The starting design was an antibody Fv directed at the MepB protein of Sphingobacterium. All structures described here, and all gains, losses and neutral effects, were computed rather than measured.

Target sequence: MYFSKIKKHYLLMPVATHTNLIIRLIERLYLPVSQLQQLQFDKESSSYHAASFIAEDQNILFRKANITPKKIGQFVTLWKRNSSSGETQPFDTTDQVDRVIILVTDKDRYGVFIFSAEILRKMKIFTHENITGKRGFRVYAPWDNPENKRAMKTKEWQISYFEYLEPDRIESKSILLA

Starting design: VH: QVQLQESGPGLVKPSETLSLTCTVSGFSIRSYFLHWVRQAPGKGLEWLGVIRLAGGTEYNTPFTSRLTISVDTSKNQFSLKLSSVTAADTAVYYCARAQIYTFDHWGQGTLVTVSS VL: EIVLTQSPDFQSVTPKEKVTITCRASQSIDVALHWYQQKPDQSPKLLIKHASYLESGIPSRFSGSGSGTDFTLTINSLEAEDAATYYCQQRIREPLTFGQGTKLEIK

Co-folded model of the target and the binder:
């Protein structure tokens, strides 16, 4: 199970010397990162700012979605690496993930999806039994206005899991160090 | 069966501290943002502040020097203390939960009167 | 602070009428607006999220629309139980603010 395998103490976390979107969001929602259990950053998914941590006995995955060319909405990856084969695979309902938090940004608009494991199972994003999940999927914030019926139905179920965020509370200032 | 219920004294003297507790059931207090909102008699709704998933707080500007919101997860309770009250603090006080800012469940409300 | 101004403050209405309530924000709030219903001596109840999405269990006669600064709550065939005060709430930034309320009464 994914979280039982990452049950190492937090001293193995990369300690960022700069502000990071993931760190700002975690501290906005939870506690300072120094007080979290098992905070880990996935360097292979840096463009999606992947992290995992435990807060108040809940196993949480964090990702940032990205705007993609020529499509309304944003794309987010949500995968783990098989330690035996080295291949990527979807998360599974047996991985003991309680929530997946997905940050979306578009210029001065910021928001977060807070998905439960159950909705991700129901929507076949998590692998469950013999039904293979997805390594990534599209998300639609309230400000995204897709016109095709499939995307509109996807937005419809996703919107119940969305919350706006204030940009000045979560914007990373680490770009000042580039 | 999500429930929130406010409790505390209904009468508070001027200059004293108003203290209320919200007891919750049917959900994990650790999974939601917890808010206090008040409503003066015959008036509209006023947001007081929030305590976040793991204890961070934010207060509406007029209350930053007088308001404390805290949580006791072992008792499924969160609390409000408002110091140095005046008659202007007479209101029905509501606790509410939200994922962040969407108040999907509210307590019944409790009237607190500030009077000599 | 973002000020929300509702119109009208009060309206006397007849059952089965279509009723429209507006909420105007002092600056753009995108679609970050919720509507609440508060019946006499009761706590508020969430009706509509993100300007236009009905909360589970809310009758389909309620609908919402708008973006930016101008928002509308519509009750398409008013029922007697809809007599209440209605509040809009912005949720784009703290401090969270509410409109002053629109009271609907049955004639």
């Amino acid at each position: 199970m994914y979280f039982s395998k990452i049950k190492k103490h937090y001293l193995l976390m990369p300690v960022a010397t700069h502000t990071n979107l993931i760190i700002r969001l975690i501290e906005r929602l939870y506690l300072p990162v120094s007080q979290l259990q098992q905070l880990q950053f996935d360097k292979e998914s840096s463009s999606y700012h992947a992290a995992s941590f435990i807060a108040e006995d809940q196993n949480i995955l964090f990702r940032k979605a990205n705007i993609t060319p020529k499509k309304i909405g944003q794309f987010v990856t949500l995968w783990k690496r098989n330690s035996s084969s080295g291949e990527t695979q979807p998360f599974d309902t047996t991985d003991q993930v309680d929530r997946v938090i997905i940050l979306v940004t578009d210029k001065d608009r910021y928001g977060v999806f807070i998905f439960s494991a159950e909705i991700l199972r129901k929507m076949k994003i998590f692998t469950h039994e013999n039904i293979t999940g997805k390594r990534g999927f599209r998300v639609y914030a309230p400000w995204d206005n897709p016109e095709n019926k499939r995307a509109m139905k996807t937005k419809e179920w996703q919107i119940s899991y969305f919350e706006y965020l204030e940009p000045d509370r979560i914007e990373s200032k680490s770009i000042l160090l580039a | 069966q999500v429930q929130l219920q406010e409790s505390g004294p209904g009468l508070v003297k001027p200059s004293e501290t108003l203290s209320l507790t919200c007891t919750v059931s049917g959900f994990s207090i650790r999974s939601y943002f917890l808010h206090w909102v008040r409503q003066a008699p015959g008036k509209g709704l006023e947001w007081l502040g929030v305590i976040r998933l793991a204890g961070g707080t934010e207060y509406n500007t007029p209350f930053t020097s007088r308001l404390t919101i805290s949580v006791d997860t072992s008792k499924n309770q969160f609390s409000l203390k408002l110091s140095s009250v005046t008659a202007a603090d007479t209101a029905v006080y509501y606790c509410a939960r939200a994922q962040i800012y969407t108040f999907d469940h509210w307590g019944q409300g409790t009237l607190v009167t500030v009077s000599s | 602070e973002i000020v929300l101004t509702q119109s009208p403050d009060f309206q006397s209405v007849t059952p089965k009428e279509k009723v429209t309530i507006t909420c105007r924000a002092s600056q753009s709030i995108d679609v970050a607006l919720h509507w609440y219903q508060q019946k006499p001596d009761q706590s508020p109840k969430l009706l509509i999220k993100h300007a236009s999405y009905l909360e589970s269990g809310i009758p389909s006669r309620f609908s919402g629309s708008g973006s930016g600064t101008d928002f509308t709550l519509t009750i398409n065939s008013l029922e007697a139980e809809d007599a209440a005060t209605y509040y809009c709430q912005q949720r784009i930034r703290e401090p969270l603010t509410f409109g002053q309320g629109t009271k609907l009464e049955i004639k």

Residues are numbered sequentially along each chain, with HC marking the binder's heavy chain and LC its light chain. HC CDR3 lay against the target strand around Glu163, and HC CDR2 covered target Arg28 to Leu31. The LC gathered around target Pro142 and Tyr164, while acidic residues from both chains paired with target arginines. Each mutant was made from the running best, initially the starting design, and its edits were carried forward only if predicted binding improved.

## Mutant 1: HC Ser31

For HC Ser31 to Arg, predicted binding stayed put. Serine had hydrogen-bonded to target Gln58 and Arg99; arginine lay against both and bonded to Arg99 through its backbone. Repulsion between the two arginines may have offset the added packing.

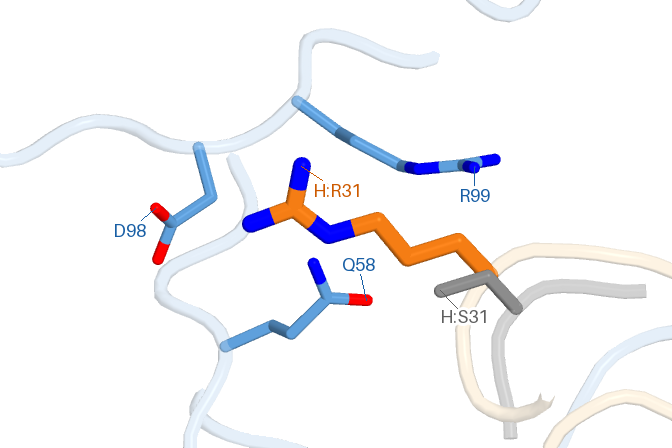
HC Ser31 to Arg beside target Gln58 and Arg99, with the old side chain gray, the new one orange and target residues blue. Only one of the repeated predictions is pictured each time, with dashes for its possible hydrogen bonds; the description keeps to bonds found in a majority of the models.

## Mutant 2: LC Val31

LC Val31 to Tyr made predicted binding stronger, and this mutant became the running best. Valine had touched target Pro142 and Tyr164. Tyrosine kept Pro142, reached Trp143 and formed a backbone hydrogen bond to Tyr164. Its broad ring probably covered the proline and tryptophan surface better than valine could.

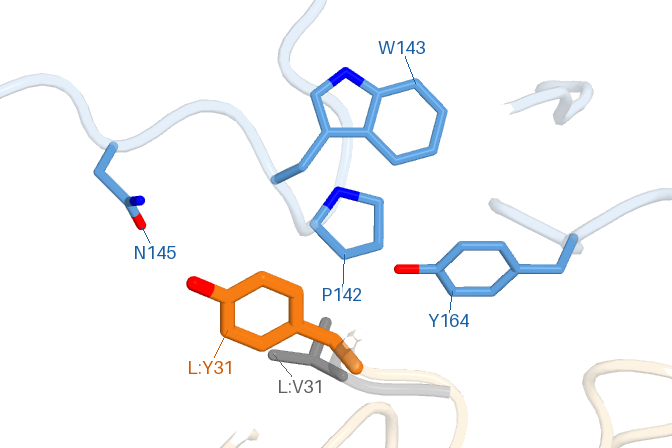
LC Val31 to Tyr beside target Pro142, Trp143 and Tyr164.

## Mutant 3: HC Ser31 and LC Lys49

Given HC Ser31 to Tyr and LC Lys49 to Gln, the binder was expected to bind no differently. Tyrosine replaced a hydrogen bond to target Gln58 with packing. Glutamine preserved lysine's hydrogen bond to target Ser160, suggesting that this framework contact needed no charge.

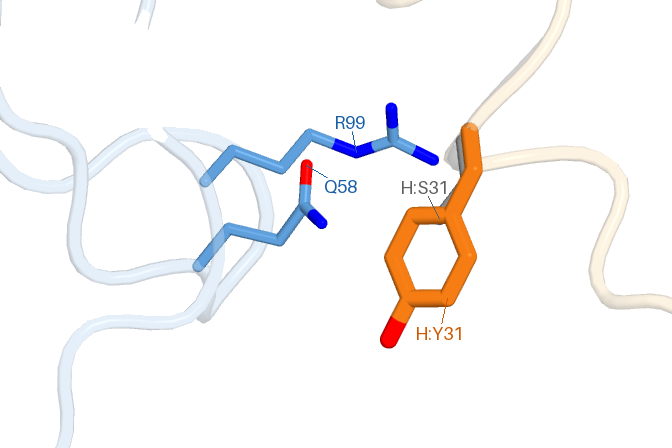
HC Ser31 to Tyr beside target Gln58 and Arg99.

## Mutant 4: HC Arg52 and Ala54

HC Arg52 to Trp with HC Ala54 to Tyr appeared to have no effect on modelled binding. Tryptophan removed a positive charge near target Arg28 and Arg169 and rested on Arg28. Tyrosine kept alanine's contacts with target Tyr30 and Leu31 and added Glu56. Although these changes looked favorable, together they brought no advantage.

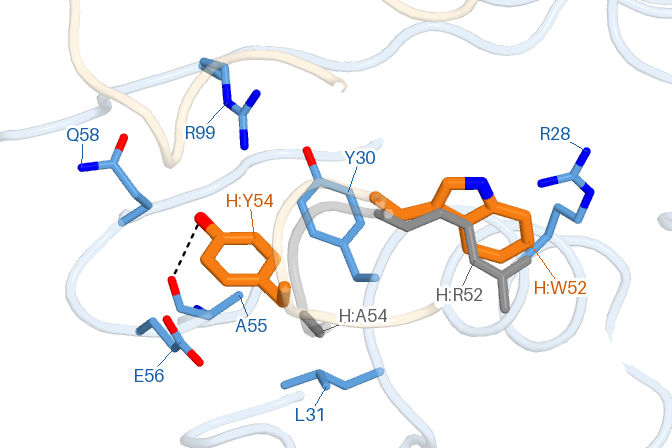
HC Arg52 to Trp and HC Ala54 to Tyr near target Arg28, Tyr30, Leu31 and Glu56.

## Mutant 5: LC Arg93

With LC Arg93 to Ser, computed binding held steady. Both residues touched target Glu166. Arginine had formed no salt bridge there, which may explain why its length and charge were dispensable.

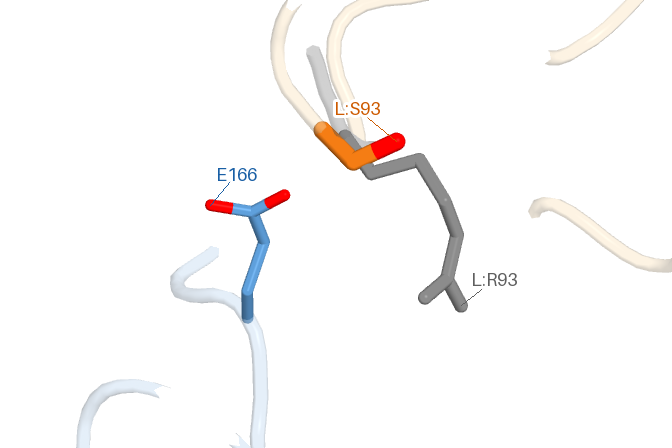
LC Arg93 to Ser beside target Glu166.

## Mutant 6: HC Ser31

HC Ser31 to Gln made no difference to predicted binding. The hydrogen bond to target Gln58 gave way to packing against Gln58 and Arg99, apparently an even trade.

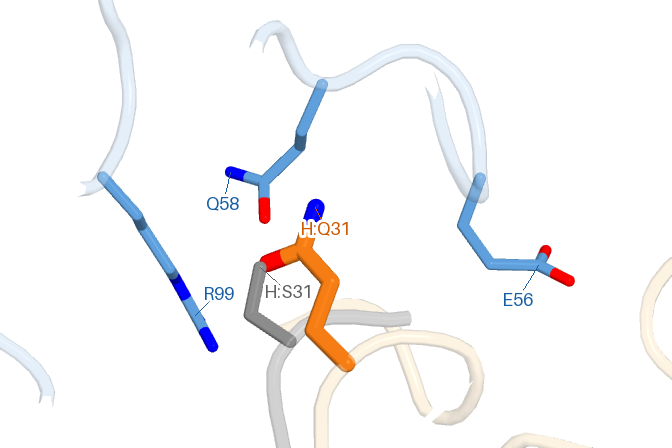
HC Ser31 to Gln near target Glu56, Gln58 and Arg99.

## Mutant 7: LC Ala32

Given LC Ala32 to Thr, the binder was predicted to bind worse. Both residues sat against target Tyr164, but several HC contacts shifted, with losses at target Gln58 and Tyr30 and gains elsewhere. The branched threonine may have been too bulky beside Tyr164 and altered how the Fv sat.

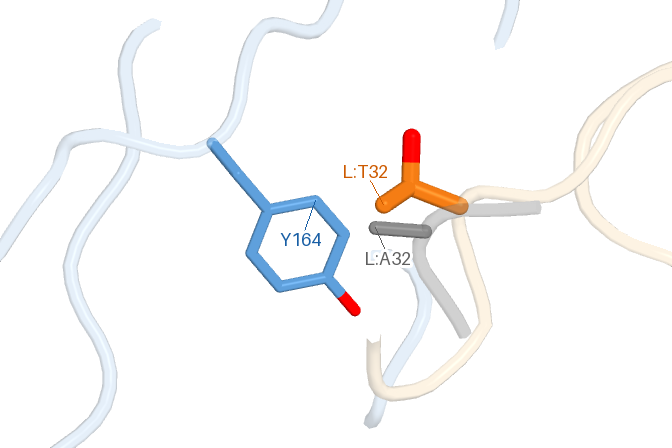
LC Ala32 to Thr beside target Tyr164.

## Mutant 8: HC Gln99

HC Gln99 to Arg appeared to leave modelled binding unchanged. Arginine kept the contact with target Glu163 and added Tyr161. It formed no salt bridge with the glutamate, so the new charge seemingly went unused.

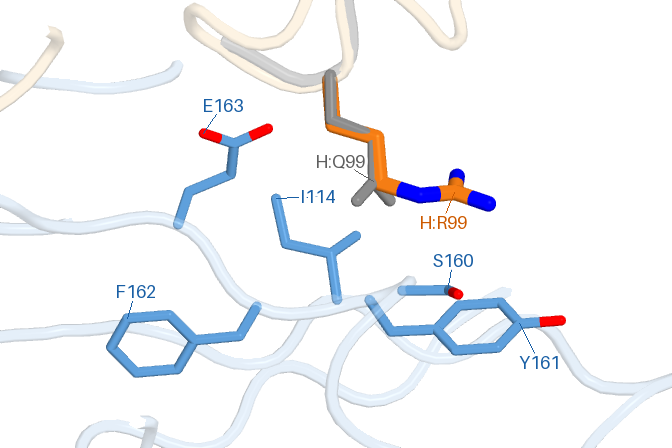
HC Gln99 to Arg near target Ile114, Tyr161 and Glu163.

## Mutant 9: HC Arg30 and Gln99

With HC Arg30 to Tyr and HC Gln99 to Leu, predicted binding went up, and both edits entered the running best. HC Arg30, salt-bridged to target Glu56 and Asp57 at the start, had by now only grazed them, whereas tyrosine settled against Glu56. Leucine retained glutamine's contact with target Glu163 and added Ile114 and Tyr161, plausible partners for a nonpolar side chain. Neither edit was tried alone, so the credit could not be divided.

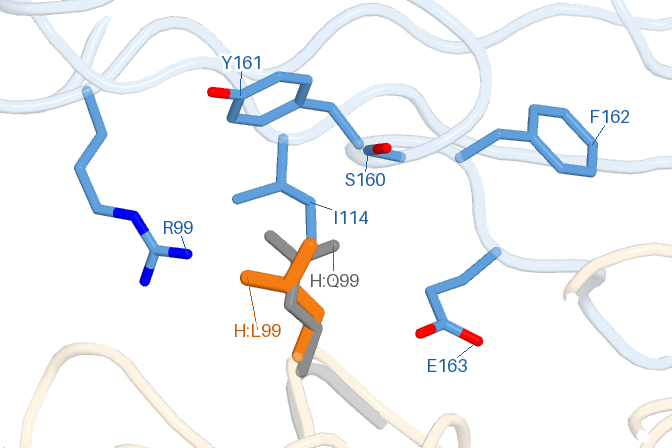
HC Gln99 to Leu near target Ile114, Tyr161 and Glu163.

## Mutant 10: HC Ser31

HC Ser31 to Ala made computed binding no different. Alanine lost the hydrogen bond to target Gln58, but touched target Arg99 and kept the backbone bond to it. The serine hydroxyl seemed to contribute little.

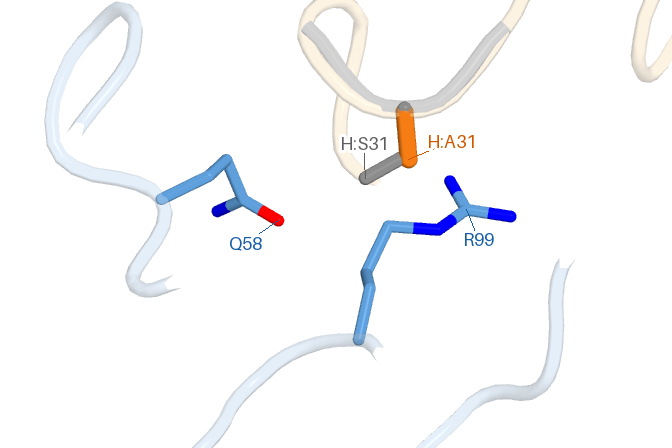
HC Ser31 to Ala beside target Gln58 and Arg99.

## Mutant 11: HC Leu53

Given HC Leu53 to Asn, the binder was expected to bind about as well as before. Asparagine stayed against target Tyr30 but lost both the packing and the backbone hydrogen bond with target Leu29. The contacts did not explain why this was tolerated.

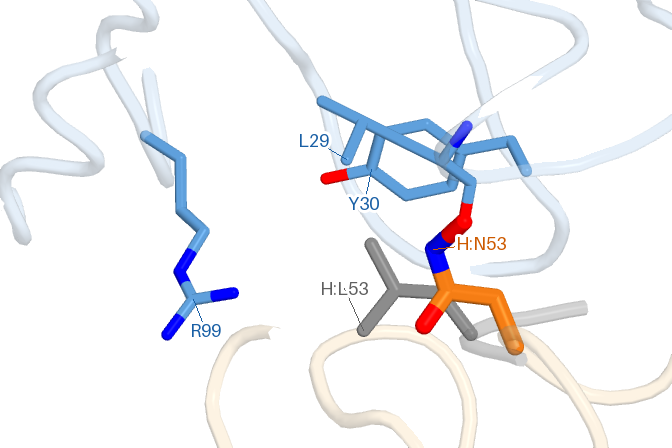
HC Leu53 to Asn beside target Leu29 and Tyr30.

## Mutant 12: HC Ser31 and LC Tyr31

HC Ser31 to Tyr with LC Tyr31 to Gln appeared to impair modelled binding. The HC tyrosine kept serine's hydrogen bonds to target Gln58 and Arg99. The LC glutamine held on to target Pro142 and Tyr164 but lost Trp143, and neighboring LC Asp30 lost its salt bridge to target Arg109. Since the HC edit had been tolerated in mutant 3, removing the LC ring was the likelier cause, though it was not isolated.

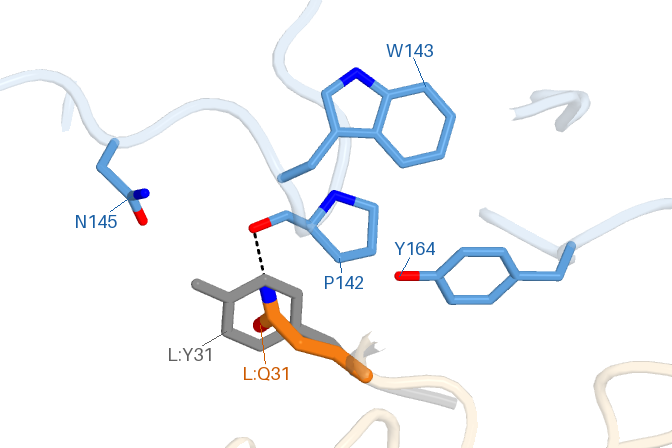
LC Tyr31 to Gln beside target Pro142, Trp143 and Tyr164.

## Mutant 13: LC Tyr53

For LC Tyr53 to Leu, predicted binding went down. Tyrosine had lain along target Lys155, Glu156 and Ile159 and hydrogen-bonded to Lys155. Leucine reached only Ile159, suggesting that this helical surface called for the ring's reach and perhaps its hydroxyl.

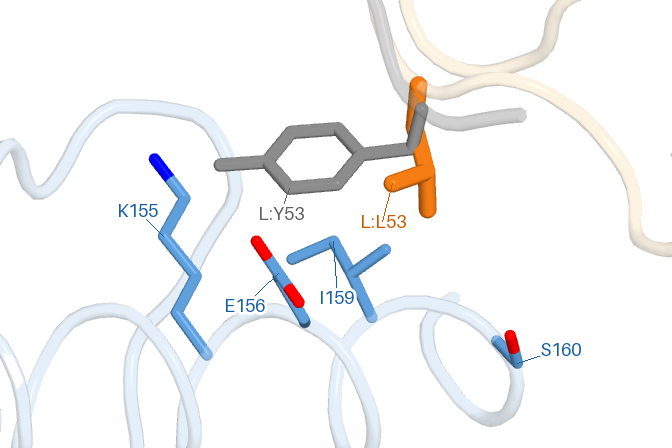
LC Tyr53 to Leu beside target Lys155, Glu156 and Ile159.

## Mutant 14: HC Ile100 and LC Asp30

HC Ile100 to Arg with LC Asp30 to His made predicted binding far weaker. Isoleucine had nestled against target Leu29 and Ile114, with a backbone hydrogen bond to Glu163. Aspartate had paired with target Arg109 and hydrogen-bonded to Tyr164. The mutant could not be placed reliably on the target, so its contacts were unknown. A charge forced into a nonpolar site, a lost salt bridge, or both could have been responsible.

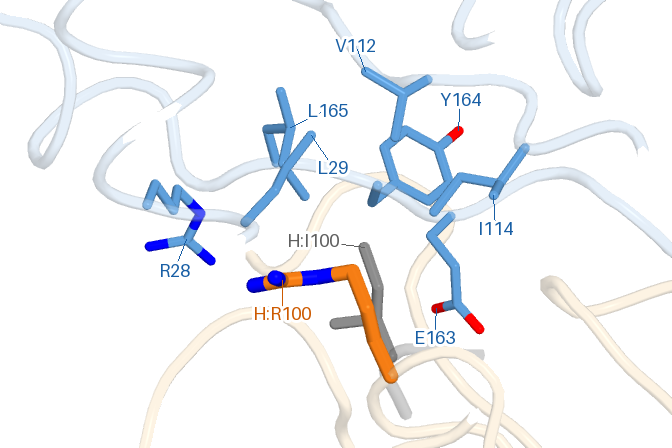
HC Ile100 to Arg near target Leu29, Ile114 and Glu163.

## Mutant 15: HC Tyr32

Given HC Tyr32 to Trp, the binder was predicted to bind no differently. Neither ring made lasting contact with the target, which probably explained the indifference.

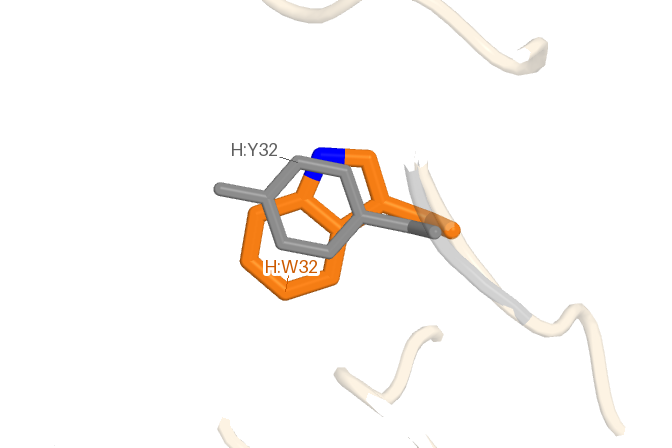
HC Tyr32 to Trp, with no target residue close enough to be drawn.

## Mutant 16: LC Arg91

LC Arg91 to Gly appeared to improve modelled binding and was carried forward. Arginine had lain against target Glu163 and Tyr164, forming a salt bridge with the former and a hydrogen bond with the latter's backbone. Glycine merely brushed Tyr164, so the contacts did not explain the gain. Possibly the arginine cost more in crowding or lost hydration than its bonds repaid.

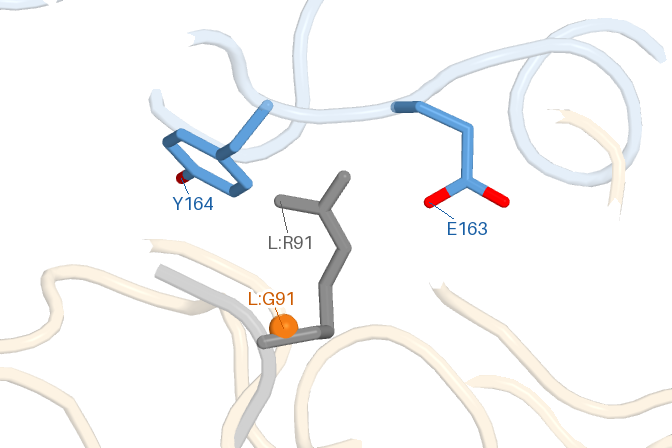
LC Arg91 to Gly beside target Glu163 and Tyr164.

## The overall best

Mutant 16 was the overall best, combining HC Arg30 to Tyr, HC Gln99 to Leu, LC Val31 to Tyr and LC Arg91 to Gly. Its predicted binding was far better than the starting design's, and its interface was modelled with confidence.

Final design: VH: QVQLQESGPGLVKPSETLSLTCTVSGFSIYSYFLHWVRQAPGKGLEWLGVIRLAGGTEYNTPFTSRLTISVDTSKNQFSLKLSSVTAADTAVYYCARALIYTFDHWGQGTLVTVSS VL: EIVLTQSPDFQSVTPKEKVTITCRASQSIDYALHWYQQKPDQSPKLLIKHASYLESGIPSRFSGSGSGTDFTLTINSLEAEDAATYYCQQGIREPLTFGQGTKLEIK

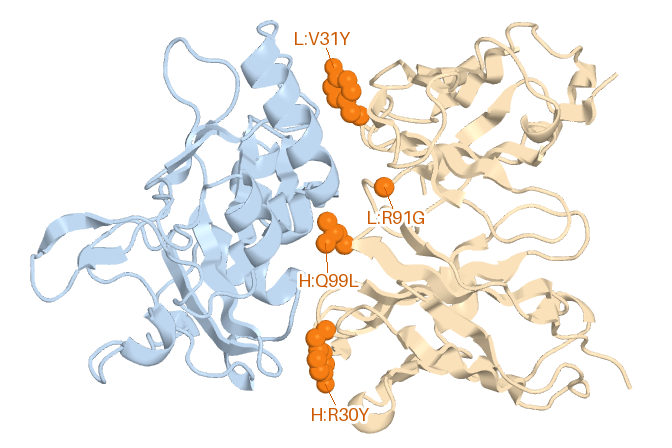
The whole final complex, with the target pale blue, the binder pale orange and side chains that differ from the start as orange spheres.

## What the target wanted

The predictions favored an interface centered on target Phe162 to Tyr164, with HC Ile100, Tyr101 and Thr102 hydrogen-bonding to Glu163, and nonpolar HC Leu99 and Ile100 covering target Ile114 and its neighbors. On the LC they favored tyrosine at 31 against target Pro142 and Trp143, tyrosine at 53 along the target helix, and small residues at 32 and 91 beside target Tyr164. The best design also set HC Tyr30 against target Glu56 and kept acidic LC Asp30, LC Glu94 and HC Glu58 opposite target arginines, though none of these was tested alone.

HC positions 31, 32 and 52 to 54 and LC positions 49 and 93 tolerated the substitutions tried, without benefit. The predictions argued against replacing either of those LC tyrosines with a nonaromatic residue, against a branched side chain at LC position 32, and most strongly against putting a charge at HC position 100 while giving up LC Asp30.